Client: Which surface of the target does this minibinder cover?

Consultant: It covers a patch of strands and loops on mouse TRAF-interacting protein with FHA domain-containing protein B, where nonpolar side chains lie among arginines. All structures here are computed, and each substitution's effect is inferred from a predicted interface rather than measured.

Client: The target sequence is: MERPLTVLQVSLYHPTQGPVAFAHVPQQLQHDASRLLVGRGQNTHLQLQLPQLSRYHLSLEPYLEKGSSLLAFCLKVLTRKSCVWVNGLPLRYLEQVPLGTINRISFSGIQMLVRKEGGASLETFVCYFHLSPSPLIYRPKAQETDE

The 86-residue binder starts as: QKRYLSEEQLEKAIKQMLEEAYKGKIDAPSFAFMFIELLFENPEKVKELGVKLMKEFAKKKGISEKEVEKAIKELLKLYEKYKKEF

The two are predicted to dock like this:
């Protein structure tokens, strides 16, 4: 029986500045169940090299949902300068939203797609980072018949 | 069939996208992809509401009707292109 870790599959795309913006993005990152900081700053866990980003721009924050034995995540905005867009909704400074299975996140020209995969771990999680050569277009459920 | 964003949420999102694009915080390619993602979620409502809000925004900011009509046509053409690819 395998012992699954909680996994975030993170795809990143920028239309013109990807090679520079993502130069320091690792292939994977295993993290304890504390917040994962994203921004331009060297002290962030996911460092993105765009001058318009705040040093601490947003965080992915793990938590235990009531009645669940699985790690959940929310996104919290840390920048004061601009919106972070989650599944089409604009979020401002200190606003946060729970993440679902597939999450479309846009900020400062970056497209970030976060897919949460099941796992039993509660004290650690792993992110796998994927740099996309093309736009991250996720086909929404609007074309499914779900009755 | 429930949509992910309510009509009120869509209106708020599109208005905020237009404001940030106007302020240069969202460049044209990013605006287009964000708008197209909304179109994939609710094509009929976003076409109706998006066109209305883009025209209202243009009038408020003094942007010519000809310029906004051209921008709308280009966005919808790009949406149709991506719809065929999926």
């Amino acid at each position: 029986m395998e012992r699954p870790l909680t996994v975030l599959q993170v795809s990143l795309y920028h239309p013109t500045q990807g090679p520079v913006a993502f130069a320091h993005v690792p292939q994977q990152l295993q993290h304890d169940a504390s917040r994962l900081l994203v921004g331009r700053g060297q002290n962030t866990h996911l460092q993105l090299q765009l001058p318009q980003l705040s040093r601490y721009h947003l965080s992915l924050e793990p938590y235990l949902e009531k009645g669940s034995s699985l790690l959940a995540f929310c996104l919290k905005v840390l920048t004061r300068k601009s919106c972070v867009w989650v599944n089409g909704l604009p979020l401002r400074y200190l606003e946060q939203v729970p993440l679902g299975t597939i999450n479309r996140i846009s900020f400062s020209g970056i497209q970030m797609l976060v897919r949460k995969e099941g796992g039993a771990s509660l004290e650690t999680f792993v992110c796998y980072f994927h740099l996309s050569p093309s736009p991250l277009i996720y086909r929404p459920k609007a074309q499914e018949t779900d009755e | 069939q429930k949509r992910y964003l309510s009509e009120e949420q869509l209106e708020k999102a599109i208005k905020q996208m237009l404001e940030e694009a106007y302020k240069g915080k969202i460049d044209a390619p990013s605006f287009a992809f964000m708008f197209i993602e909304l179109l994939f979620e609710n094509p009929e409502k976003v076409k109706e509401l998006g066109v209305k809000l883009m025209k209202e925004f243009a009038k408020k900011k003094g942007i010519s009707e000809k310029e906004v009509e051209k921008a709308i046509k280009e966005l919808l053409k790009l949406y149709e292109k991506y719809k065929k690819e999926f």

What does the binder substitution E41Q do?

Consultant: E41, in helix 2, forms a salt bridge with target R104. Computed binding goes up slightly, and this variant becomes the working design. Q41 only grazes target N87. Binder E37 also pairs with R104, so a second acid may be unnecessary.

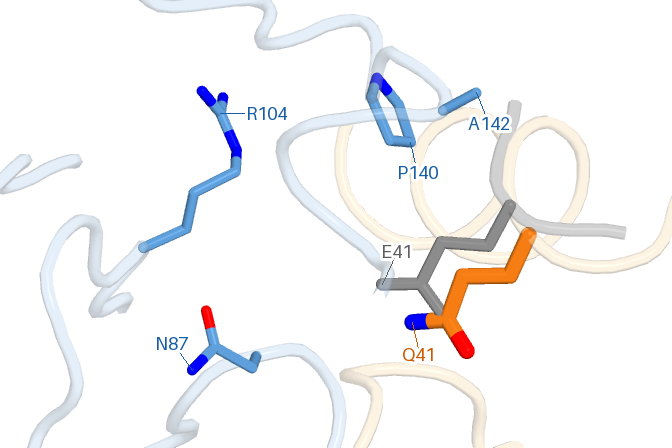
E41Q, with the old side chain in gray, the new in orange, and target N87, R104, P140 and A142 in blue. Only one of the repeated predictions is pictured each time, with dashes for its possible hydrogen bonds; the text goes by what most predictions agree on, which may be fewer bonds.

Client: What about Q9V, in helix 1?

Consultant: Q9 makes only light contact with target L89. The substitution is predicted to be very harmful. V9 rests against L89, but binder L5 loses target G88 and binder F86 loses target I137. Valine's low helix propensity might matter here, though the local contact does not explain the drop.

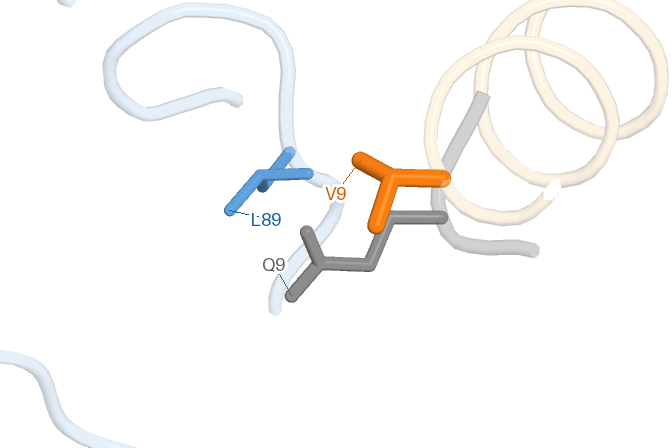
Q9V beside target L89.

Client: And E37W?

Consultant: E37, in helix 2, lies against target R104 and forms a salt bridge with it. Computed binding goes down. W37 spreads over target R104, I105, S106 and Q111 and hydrogen-bonds to the L136 backbone, while binder E20 loses target C83. The large ring may gain its contacts at the expense of the fit elsewhere.

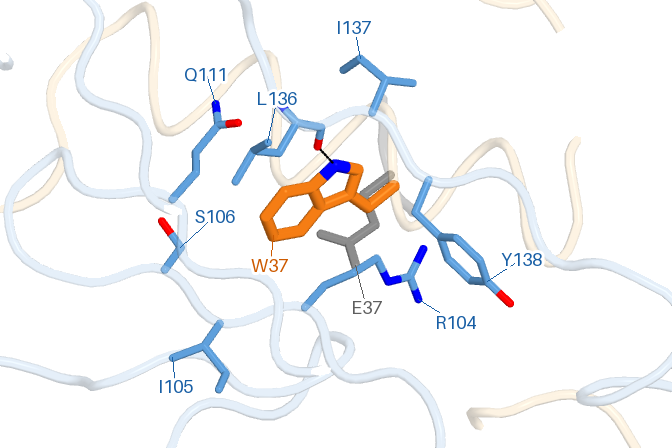
E37W among target R104, I105, S106, Q111 and L136.

Client: How do Q9E, Q16V and E37Q fare together?

Consultant: Beforehand, Q9 brushes target L89, Q16 in helix 1 covers target C83, W85 and P90, and E37 pairs with R104. Computed binding goes up sharply, and all three join Q41 in the working design. E9 settles against L89, V16 sits on W85 and P90, and Q37 touches target R104 and Y138, hydrogen-bonding to the latter's backbone. Compact nonpolar packing and the new bond are both plausible causes, but no single substitution can take the credit.

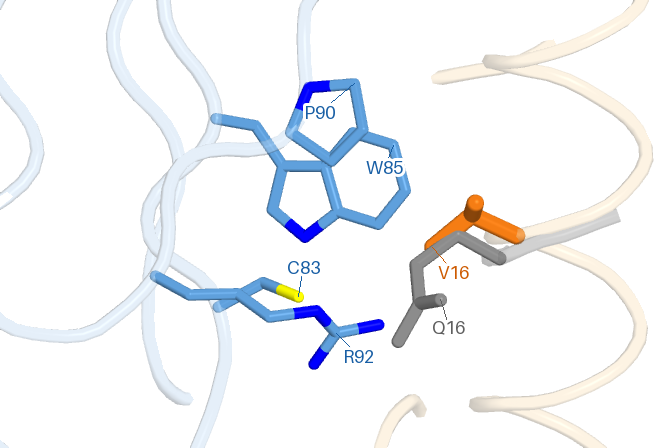
Q16V with target C83, W85, P90 and R92.

Client: What happens with L5K?

Consultant: L5, in the binder's opening loop, nestles against target G88 and L89. Lysine is predicted to be very harmful. It finds no stable contact, and binder E9 also loses L89. The leucine probably holds down a nonpolar patch that a charged side chain suits poorly.

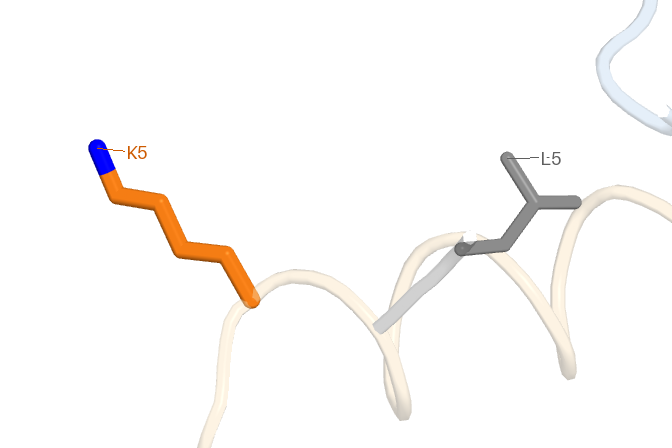
L5K, with the old binder overlaid on the new pose.

Client: And K25W?

Consultant: K25, in a binder loop, hydrogen-bonds to the backbone of target K81. With tryptophan, computed binding goes down. W25 leans on target K81 and S82 without that bond, and its bulk may be awkward against this target loop.

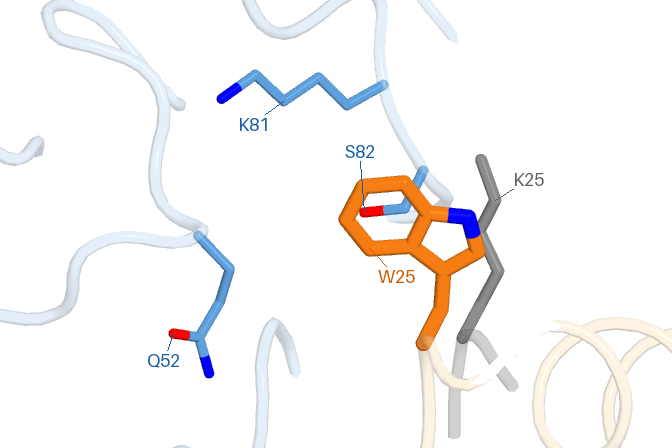
K25W near target Q52, K81 and S82.

Client: What does E9L do?

Consultant: E9 lies against target L89. The change is predicted to be harmless but brings no gain, so E9 stays. L9 meets the same residue, suggesting that this position does not need a negative charge.

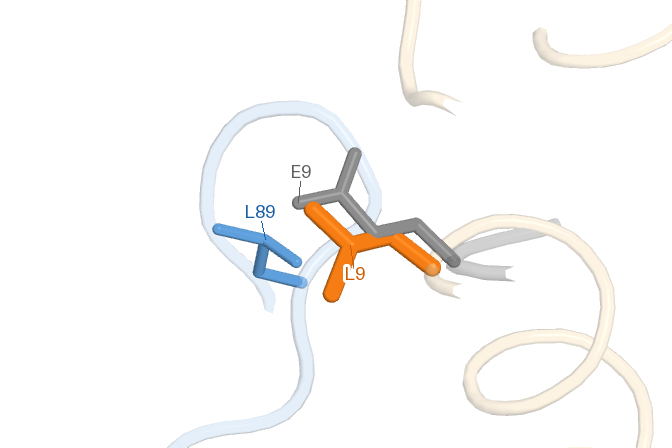
E9L beside target L89.

Client: What about R3W, A13Q and F33T in one variant?

Consultant: R3, in the opening loop, skims target E144 and T145, and A13, in helix 1, skims W85, G88 and P90. F33, in helix 2, presses on target Q111, L136 and I137. Computed binding goes down steeply. W3 touches a broad area including target I102, R104 and Y138, and Q13 meets W85 and G88. However, T33 contacts only target P15, and binder L5 loses G88 and L89. These losses may outweigh the additions, though the individual effects cannot be separated.

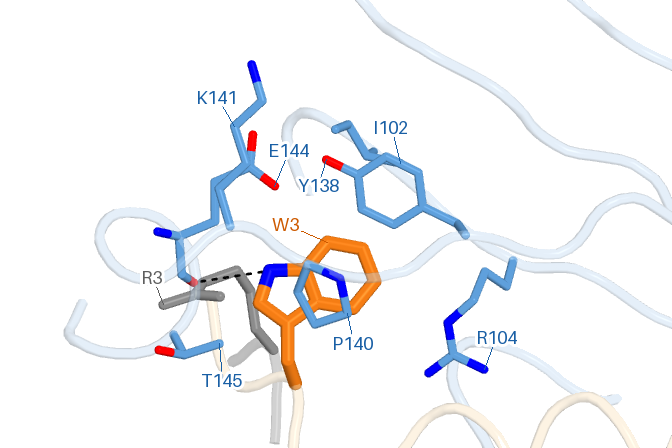
R3W with target I102, R104, Y138, P140, E144 and T145.

Client: And Q41E, restoring the starting residue?

Consultant: Q41 now has only glancing contact with target R104 and P140. The reversal is predicted to be slightly helpful and enters the working design. E41 recovers its salt bridge with R104. With position 37 now neutral, both results at position 41 fit the idea that R104 favors a single acidic partner.

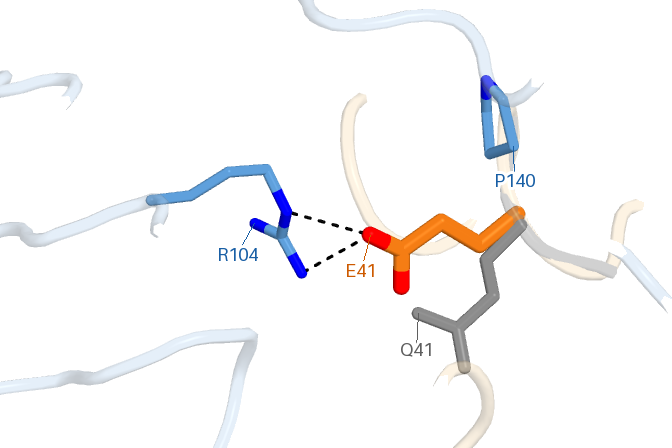
Q41E with target R104 and P140.

Client: How does Q37D compare?

Consultant: Q37 contacts target R104 and Y138 and hydrogen-bonds to the Y138 backbone. Computed binding goes down. D37 forms a salt bridge with R104 but gives up Y138. Aspartate is shorter, lacks the amide's hydrogen-bond donor and puts another acid near binder E41, any of which could contribute.

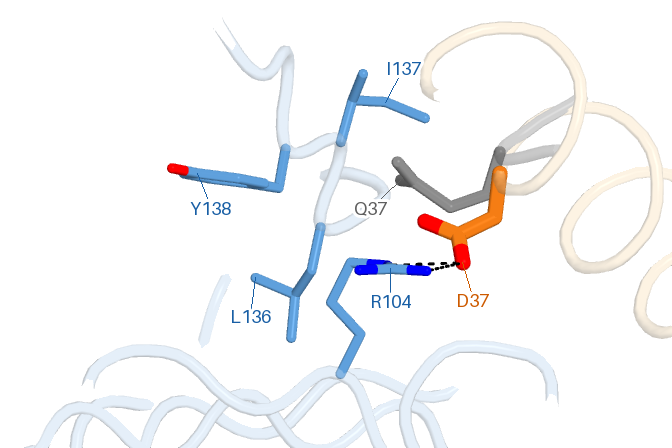
Q37D with target R104, L136, I137 and Y138.

Client: What about F40I?

Consultant: F40, in helix 2, lies across target I137 and R139. This substitution is predicted to be harmful. I40 only just reaches them, and binder M34 loses target S106. The smaller, branched side chain probably cannot fill the space the ring occupies.

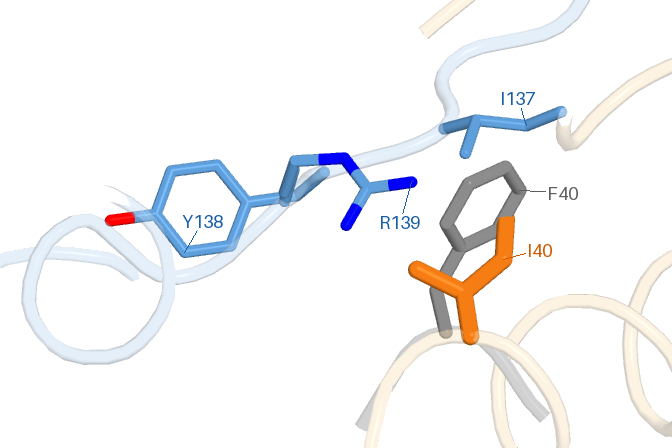
F40I with target I137, Y138 and R139.

Client: And V16M?

Consultant: V16 sits on target W85 and P90. Methionine sends computed binding down. M16 keeps both and adds target C83, much like the original glutamine, while binder M34 loses S106 and binder Y82 loses I137. A short side chain here may let the rest of the binder seat better.

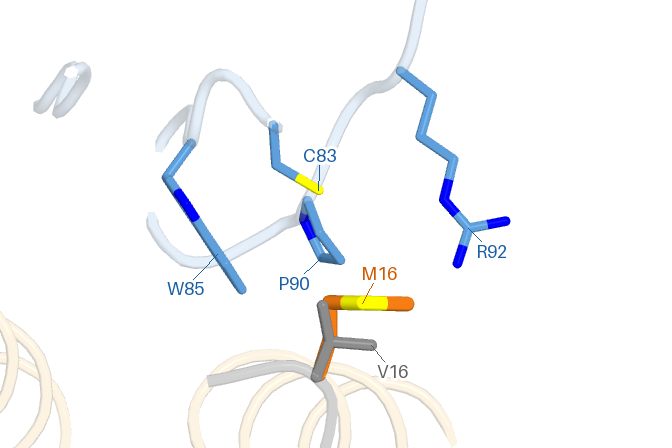
V16M with target C83, W85, P90 and R92.

Client: What does K25I do?

Consultant: K25 still donates its hydrogen bond to the backbone of target K81. Computed binding is essentially unchanged, and the working design keeps lysine. I25 merely brushes target S82. The bond therefore seems dispensable, which points to size or shape as the trouble with tryptophan.

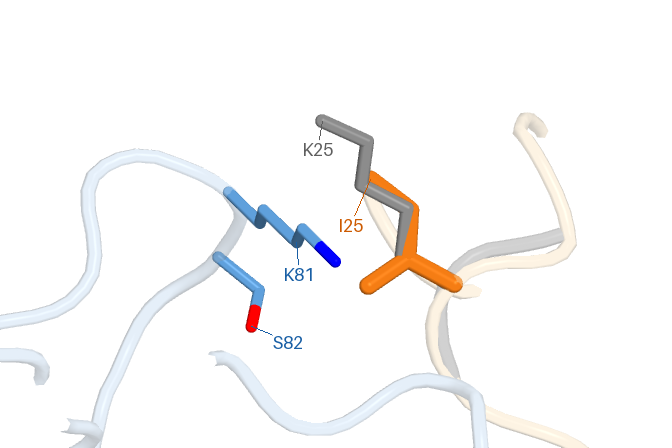
K25I near target K81 and S82.

Client: And M34S?

Consultant: M34, in helix 2, spans target W85 and S106. Serine is predicted to be harmful. It keeps only a faint contact with S106, probably leaving the nonpolar face of W85 less covered.

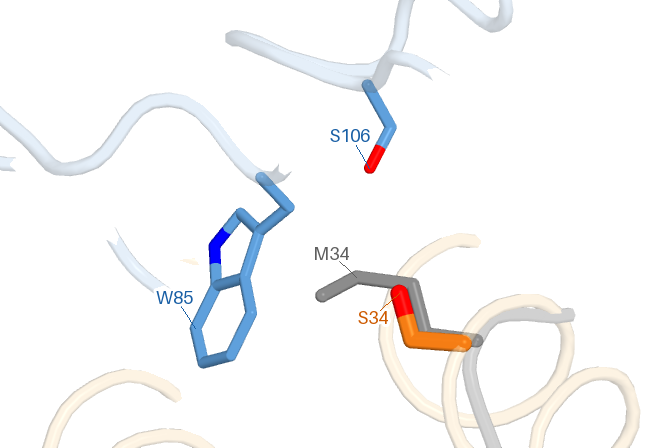
M34S with target W85 and S106.

Client: How about combining R3K, A13L and Q37D?

Consultant: R3 has no stable partner at this point, A13 lightly touches target W85, G88 and P90, and Q37 engages R104 and Y138. Computed binding goes down a long way. The binder's placement is too uncertain to describe new contacts. Q37D is already unfavorable alone, but what the others add is unclear.

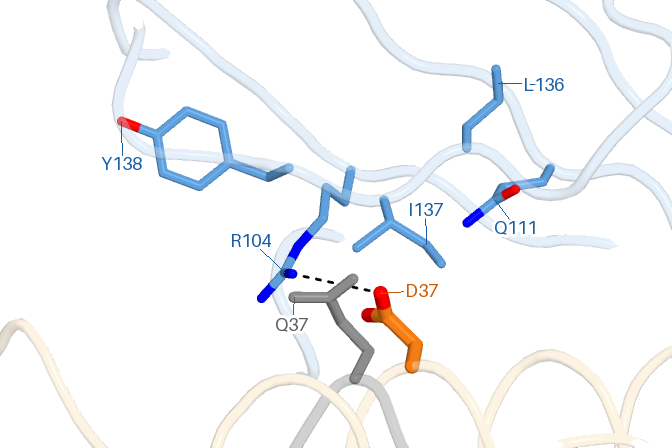
Q37D in the combined variant, with target R104, Q111, L136, I137 and Y138.

Client: What about A13Y, M17Y and F86Y?

Consultant: A13 borders target W85, M17 in helix 1 rests on it, and the binder's terminal F86 meets target P135 and I137. The set is predicted to be very harmful. No reliable binding arrangement emerges, so contacts cannot explain the result. Crowding around W85 is one possibility.

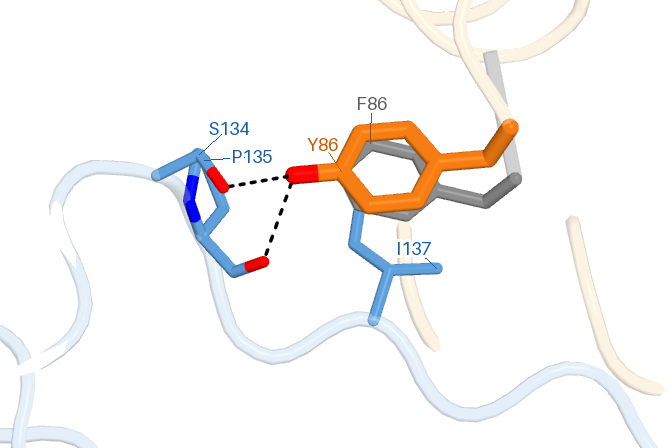
F86Y with target S134, P135 and I137.

Client: And Q1K, F33V and F40Y?

Consultant: Q1, at the binder's tip, touches target E147. F33 covers target Q111, P135, L136 and I137, and F40 covers I137 and R139. Together, the substitutions bring computed binding down. K1 and Y40 keep those partners and add hydrogen bonds, but V33 loses L136 and I137, and binder R3 approaches the similarly charged target R104. Lost packing and repulsion may both count.

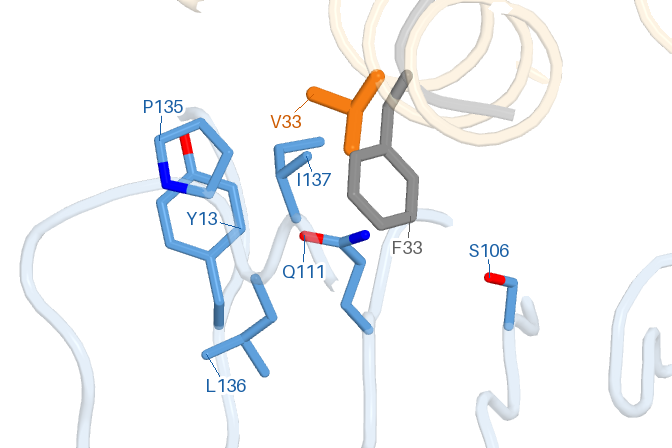
F33V with target Q111, P135, L136 and I137.

Client: What do Q1W, L5Y and E20F do?

Consultant: Q1 contacts target E147, L5 contacts G88 and L89, and E20, in helix 1, contacts C83. This variant is predicted to be very harmful. The binder adopts a different pose, with W1 on target G100, Y5 on L89, and F20 on C83 and W85. The added rings may not fit the earlier arrangement, though none can be blamed individually.

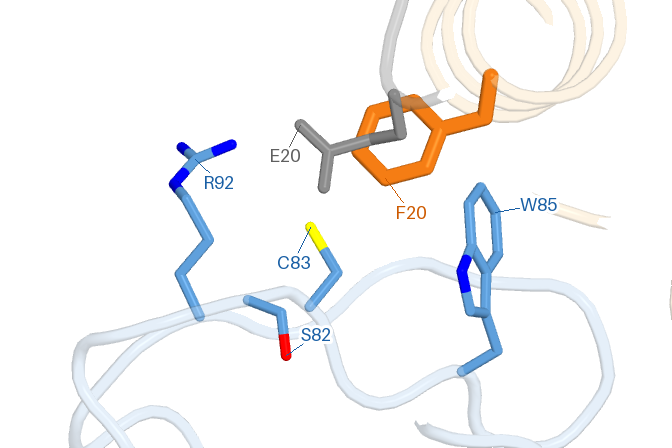
E20F with target S82, C83, W85 and R92.

Client: Which design comes out best overall?

Consultant: It is the working design after Q41E, which differs from the start by Q9E, Q16V and E37Q. Its computed binding is far better than the starting design's, and its interface is predicted with confidence.

Its sequence is: QKRYLSEEELEKAIKVMLEEAYKGKIDAPSFAFMFIQLLFENPEKVKELGVKLMKEFAKKKGISEKEVEKAIKELLKLYEKYKKEF

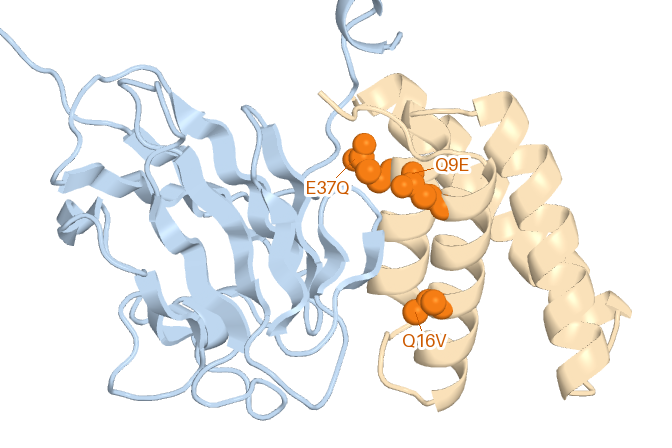
The final complex, with the target in pale blue, the binder in pale orange, and the side chains changed by Q9E, Q16V and E37Q as orange spheres.

Client: So what does this target want from a binder?

Consultant: The predictions favor nonpolar cover over two areas. Around target W85, L89 and P90, that means binder leucine at 5, compact valine at 16 and methionine at 34, with M17 and I26 also touching W85. Along target P135 to R139, it means phenylalanine at 40 and probably at 33, although 33 changes only in combinations. Binder Y82 and F86 complete that cover.

Around target R104, they favor neutral glutamine at 37, reaching the target's Y138 backbone, with glutamate at 41 supplying the salt bridge. Position 9 accepts glutamate or leucine, and position 25 accepts lysine or isoleucine.

They argue against lysine at 5, valine at 9, a longer side chain at 16, smaller ones at 34 or 40, aspartate at 37, and tryptophan at 25 or 37. Extra contacts from a larger residue often come with lower computed binding when existing contacts are lost elsewhere.